Interviewer: A glutamine on a strand of stringent starvation protein B meets both the backbone and the side chains of this nanobody's CDR3 loop.

The target sequence is: MSQTEPPEDLMQYEAMAQDALRGVVKAALKKAAAPGGLPEPHHLYITFKTKAAGVSGPQDLLSKYPDEMTIVLQHQYWDLAPGETFFSVTLKFGGQPKRLSVPYAALTRFYDPSVQFALQFSAPEIIEDEPEPDPEPEDKANQGASGDEGPKIVSLDQFRKK

The starting nanobody is: QVQLVESGGGLVQAGGSLRLSCAASGSFSSILEMGWYRQAPGKERELVAAIIGFAFIKYADSVKGRFTISRDNAKNTVYLQMNSLKPEDTAVYYCNFKVLKDGVFLGDAEDYWGKGTPVTVSS

Modelled complex:
Amino acid sequence: MSQTEPPEDLMQYEAMAQDALRGVVKAALKKAAAPGGLPEPHHLYITFKTKAAGVSGPQDLLSKYPDEMTIVLQHQYWDLAPGETFFSVTLKFGGQPKRLSVPYAALTRFYDPSVQFALQFSAPEIIEDEPEPDPEPEDKANQGASGDEGPKIVSLDQFRKK
Amino acid sequence: QVQLVESGGGLVQAGGSLRLSCAASGSFSSILEMGWYRQAPGKERELVAAIIGFAFIKYADSVKGRFTISRDNAKNTVYLQMNSLKPEDTAVYYCNFKVLKDGVFLGDAEDYWGKGTPVTVSS
Repeated sequence: MSQTEPPEDLMQYEAMAQDALRGVVKAALKKAAAPGGLPEPHHLYITFKTKAAGVSGPQDLLSKYPDEMTIVLQHQYWDLAPGETFFSVTLKFGGQPKRLSVPYAALTRFYDPSVQFALQFSAPEIIEDEPEPDPEPEDKANQGASGDEGPKIVSLDQFRKK
Repeated sequence: QVQLVESGGGLVQAGGSLRLSCAASGSFSSILEMGWYRQAPGKERELVAAIIGFAFIKYADSVKGRFTISRDNAKNTVYLQMNSLKPEDTAVYYCNFKVLKDGVFLGDAEDYWGKGTPVTVSS
């Protein structure tokens, strides 16, 4: 009966596979940035660690989502610029245009509900925290969260352990 | 395996309120959507409300302003508060979770459905 621990994977194939799959996101964003945008009815939900290295944007926006943030690329996005290691995009929040830059390495989820296609990635390394607490979120029906904190974010440990 | 358990349905007079709940248990790595669908006799199942990701909420036009979807993150539970109920809301209501399986980094989200909870709104 097998009682042995799994052999140590010195090649780190899981990490290699996840890095390759971030390339799928890059390719999808290049399609979204092409003239005409995404073909209907495709639209993208992209989740990233807000405190990961290389994430930048307005502090008032990022501070509302100190752990993870999800953006939607459907109708109201502009100047989508997929680079080699990160993408930038302008989105409206509360009617105001705001620009975000997000490294592909910061992504934790990518989801196209039109075809139920999904990718999931291990959590990236976190930049040192700022000590300021979040203000209480006030989301409404139009765009808002339910007002509770989401389920525990799936961590790297859940991927590697049962 | 994932199990969804719905509760809160029943018989109510028009203008009344009901709150549905649905709790998920079992093994899954990520919840991509949580939602409520309904099916009236002789009709196709239709979306009522869904939460996509952590924050993005969609409602069917017929329920906007009357129904509110919410969730309890600690319990993997989704709720539907149904106010100002009309006879047209009579249906079996189904909880739906779309999840990514344990250990999957790429794949189609899998649908899981509850057994359904009947809601009858009398005139």

How should we read the swaps?

Designer: The structures are computed, not measured, so every effect on binding is a prediction. Each round alters the template, the best design so far. Numbering is sequential along each chain, making that glutamine target Gln116.

Interviewer: Imagine the template with L32K+Y59W. How does predicted affinity compare?

Designer: It is lower, so the template stays. Binder Leu32 rests against target Tyr111, while binder Tyr59 has no steady contact. Lysine may suit that aromatic surface poorly, but the variant cannot be placed reliably.

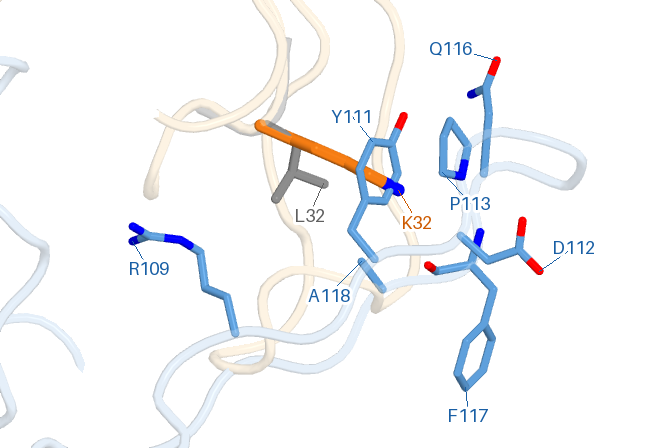
L32K overlaid on the earlier pose, with the old side chain gray, the new one orange and target residues, including Tyr111, blue. Throughout, dashed lines are the polar contacts of just the one model drawn; a bond that most other predictions lack is treated as absent in the text.

Interviewer: Does F56Y+D108R hold on as well in the model?

Designer: Yes, and even better, so both swaps enter the template. Binder Tyr56 keeps phenylalanine's contact with target Tyr45 but trades target Thr70, Ile71 and Val72 for Val154. Binder Arg108 lies against target Gln116, which the shorter aspartate only grazes. The pose shifts too, and neither swap earns sole credit.

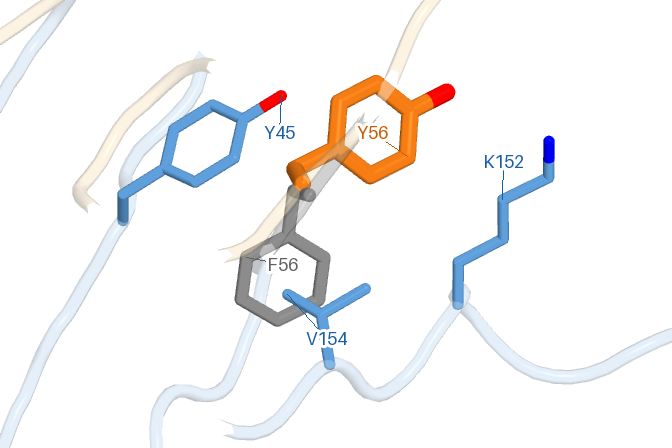
F56Y near target Tyr45 and Val154, with the old binder overlaid on the new pose.

Interviewer: Does L100R+R108K compromise predicted recognition?

Designer: Yes, severely. In the template, binder Leu100 touches target Ala118, and binder Arg108 touches target Gln116. The variant has no dependable pose. A charge beside nonpolar alanine may be costly, though either swap could be responsible.

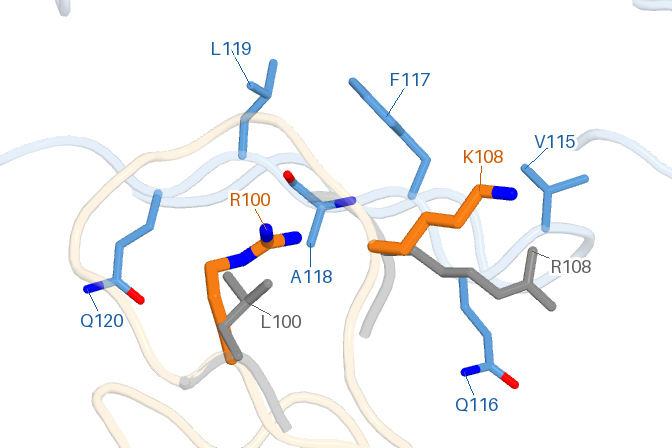
L100R+R108K overlaid on the earlier pose, near target Gln116 and Ala118.

Interviewer: Suppose only L106F+D111H changes. What affinity is expected?

Designer: Roughly the same, so the template stays. Binder Phe106 keeps target Leu21 and Leu119 but loses Phe117. Binder His111 hydrogen-bonds to target Gln116 as aspartate does, suggesting that this bond matters more than the negative charge.

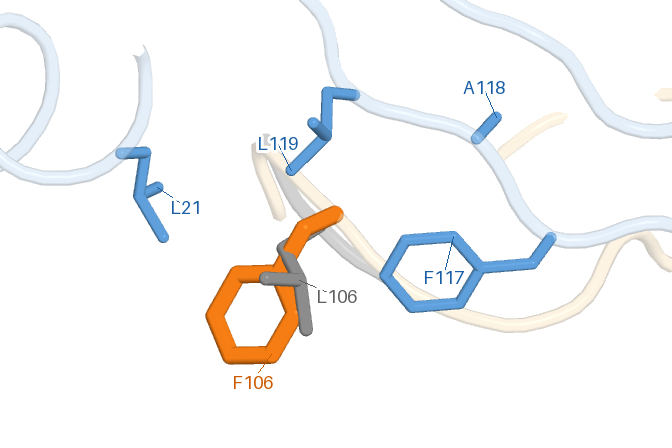
L106F beside target Leu21, Phe117 and Leu119.

Interviewer: Is A109F+E110A predicted to hold on as well?

Designer: No, far less well. Binder Ala109 bonds through its backbone to target Gln116, which binder Glu110 only brushes. Phenylalanine might crowd that pairing, but no reliable pose emerges to show it.

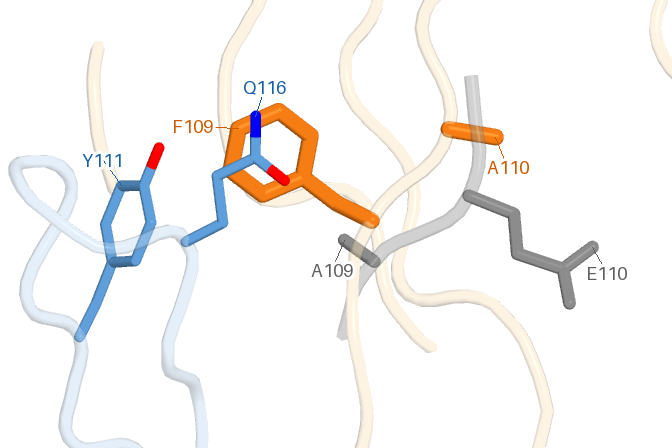
A109F+E110A near target Tyr111 and Gln116.

Interviewer: Does F105M+R108D impair modelled recognition?

Designer: Yes, it does. Binder Phe105 contacts target Glu14, Gln18 and Gln120, pairing backbones with the last. Methionine moves to target Ala17 and Leu21 without that bond, and binder Asp108 scarcely reaches target Gln116. Either loss could matter.

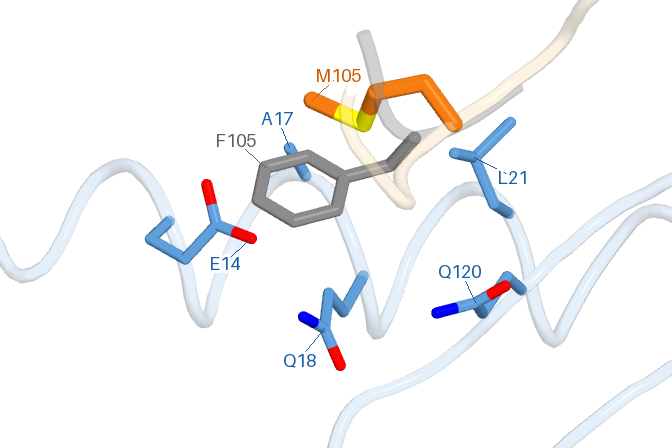
F105M among target Ala17, Gln18, Leu21 and Gln120.

Interviewer: Picture K98E alone. How does computed affinity compare?

Designer: It is far lower. Binder Lys98 lies against target Gln116, and with glutamate the nanobody finds no convincing placement. Glutamine is neutral, so this contact alone does not explain whether length or charge is at fault.

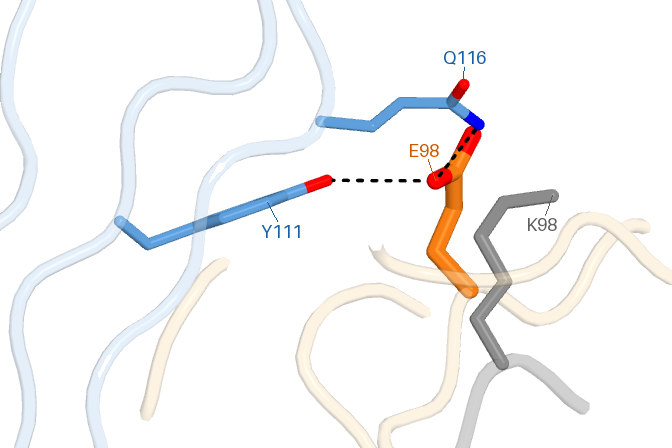
K98E near target Tyr111 and Gln116.

Interviewer: Does G53L keep its predicted hold?

Designer: Yes, and it holds far better, becoming the template. Binder Gly53 hardly reaches the target, whereas leucine nestles against target Tyr45, Thr70, Arg109 and Tyr111, probably filling space beside the aromatic rings. As the pose adjusts, binder Ser30 and Ile31 gain hydrogen bonds to target Arg109, and binder Ala55 meets target Thr70.

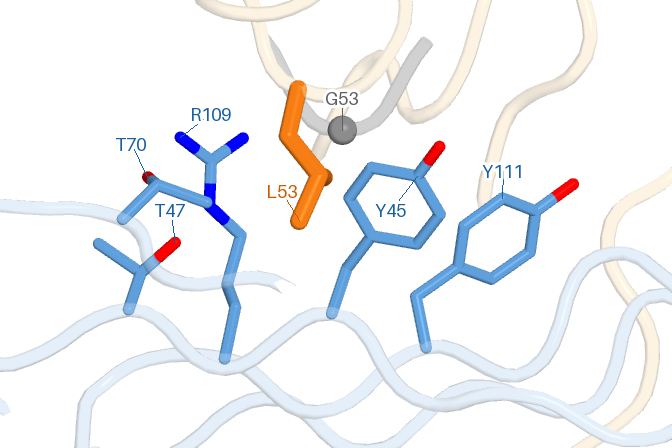
G53L among target Tyr45, Thr70, Arg109 and Tyr111.

Interviewer: Is L32Y+L53F expected to compromise recognition?

Designer: Yes, recognition suffers. Binder Phe53 keeps leucine's partners, and binder Tyr32 adds hydrogen bonds to target Leu119 and Gln120. However, binder Ser30 loses target Arg109, and binder Ala55 loses target Thr70. The larger rings may displace their neighbours.

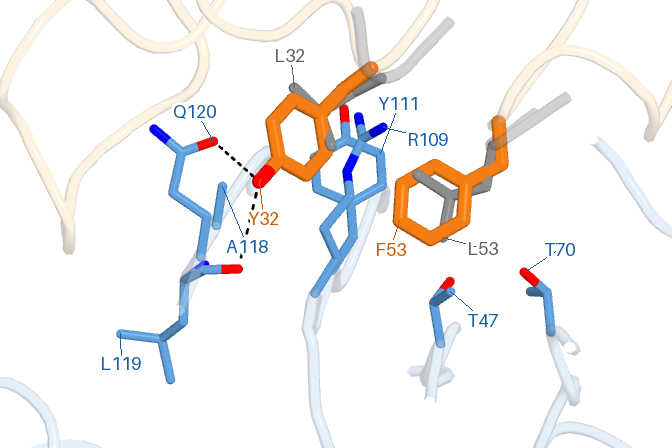
L32Y+L53F near target Thr70, Arg109, Tyr111 and Gln120.

Interviewer: With A109S as the only difference, where does predicted affinity land?

Designer: Far lower. Binder Ser109 keeps the backbone pairing with target Gln116 but loses alanine's other bond to it, and binder Lys98 loses that glutamine too. Even a hydroxyl seems enough to disturb this spot.

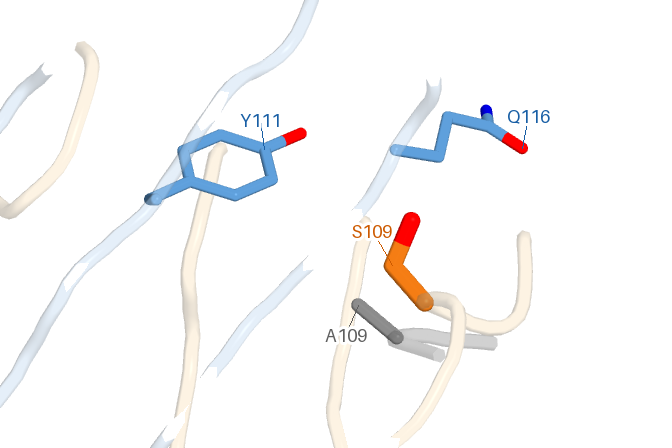
A109S near target Tyr111 and Gln116, with the old binder overlaid on the new pose.

Interviewer: Does I31P+A109I hold on as well in the model?

Designer: No, much less well. Binder Pro31 preserves the backbone bond to target Arg109. Binder Ile109 touches target Tyr111, Gln116 and Ala118 but forfeits alanine's backbone bonds. Added packing apparently cannot replace them, though proline may contribute.

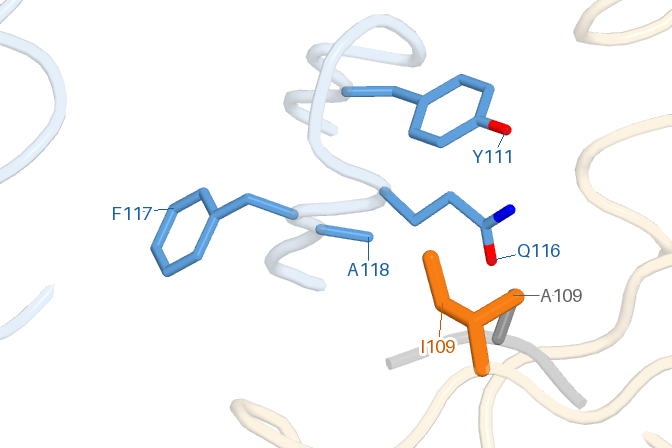
A109I near target Tyr111, Gln116 and Ala118, with the old binder overlaid on the new pose.

Interviewer: Does A55L+F105Y weaken predicted recognition?

Designer: Yes, greatly. Binder Leu55 only skims target Thr70, where alanine fits closely. Binder Tyr105 hydrogen-bonds to target Glu14 but gives up phenylalanine's packing against target Leu21 and Gln120. Binder Leu53 also loses target Thr70, so both loops seem disturbed.

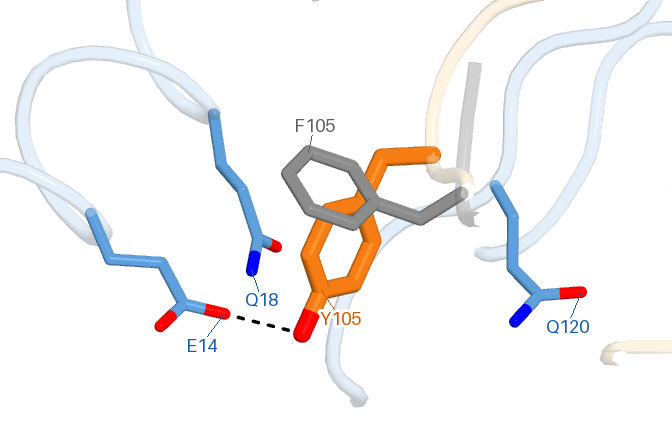
F105Y near target Glu14, Gln18 and Gln120, with the old binder overlaid on the new pose.

Interviewer: Imagine L53F+F105Y instead. How does expected affinity compare?

Designer: It is far lower. Binder Phe53 retains leucine's contacts, while binder Tyr105 again leaves target Leu21 for Glu14. Binder Ser30 and Ile31 lose their bonds to target Arg109. The hydroxyl may draw the ring from its nonpolar seat, but neither swap appears alone.

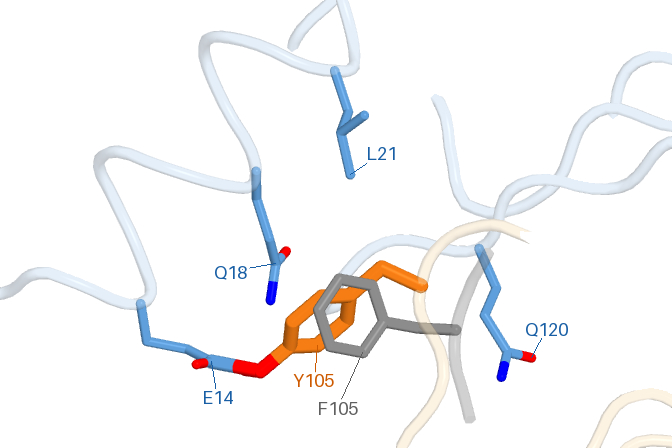
F105Y near target Glu14 and Leu21, with the old binder overlaid on the new pose.

Interviewer: Is D111S predicted to hold on as well?

Designer: No, less well. Binder Asp111 hydrogen-bonds to target Gln116, which serine hardly reaches. Since histidine keeps that bond, serine is probably too short.

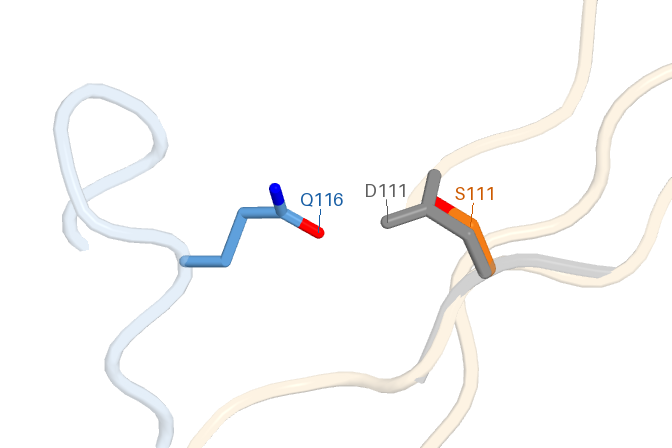
D111S beside target Gln116, with the old binder overlaid on the new pose.

Interviewer: Does S29T+L106V compromise modelled recognition?

Designer: No, recognition improves, and both swaps join the template. Binder Thr29 settles against target Gln120, which serine only brushes. Binder Val106 keeps target Leu21, Phe117 and Leu119, and binder Arg71 gains contact with target Asp139. Threonine's extra methyl may help, as may valine's preference for strands.

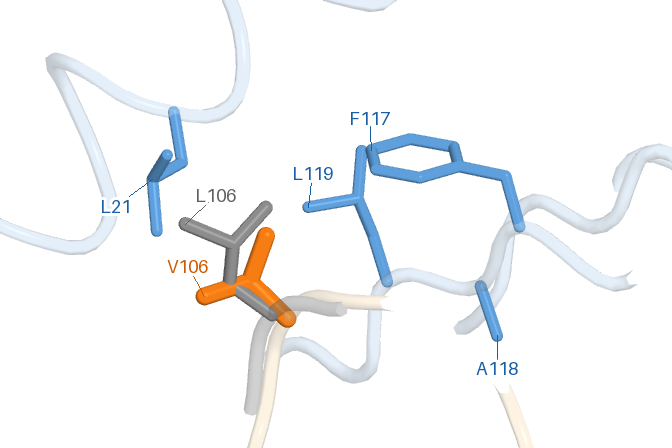
L106V near target Leu21, Phe117 and Leu119, with the old binder overlaid on the new pose.

Interviewer: Take the template with D102P+G107K. What happens to predicted affinity?

Designer: It falls steeply. Binder position 102 has no steady contact either way. Binder Gly107 pairs backbones with target Ala118, and lysine loses that bond, perhaps because its side chain cannot fit the same geometry. Binder Arg71 also loses its salt bridge to target Asp139.

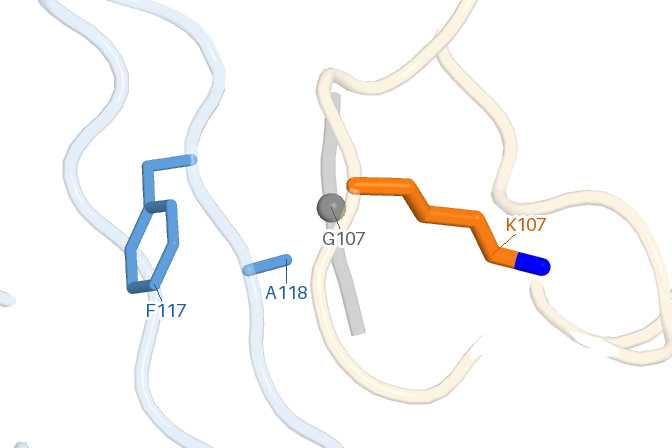
G107K beside target Phe117 and Ala118.

Interviewer: Which design comes out best overall?

Designer: The one carrying S29T+G53L+F56Y+L106V+D108R, predicted to bind far better than the start, with a confidently modelled interface.

Its sequence is: QVQLVESGGGLVQAGGSLRLSCAASGSFTSILEMGWYRQAPGKERELVAAIILFAYIKYADSVKGRFTISRDNAKNTVYLQMNSLKPEDTAVYYCNFKVLKDGVFVGRAEDYWGKGTPVTVSS

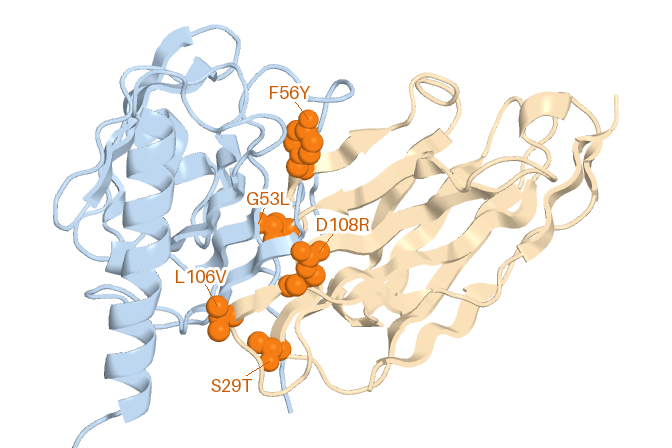
The final complex, with the target pale blue, the binder pale orange and side chains that differ from the start as orange spheres.

Interviewer: What does this target want from a binder?

Designer: The predictions favor a CDR3 whose backbone pairs with target Gln116, Ala118 and Gln120, through binder Ala109, Gly107 and Phe105. Around target Gln116, they favor binder Lys98, Arg108 and a hydrogen-bonding side chain with enough reach at 111. Binder position 106 accepts several nonpolar sizes against target Leu21.

In CDR2, the clearest predicted gain is binder Leu53 against target Tyr45 and Tyr111, flanked by an aromatic at binder position 56 and by Leu32 from CDR1. The predictions disfavor enlarging binder Ala109, reversing the charge at 98 or shortening 111. Paired swaps also caution against bulk at binder positions 53, 55 and 107, charge at 32 and 100, and tyrosine at 105.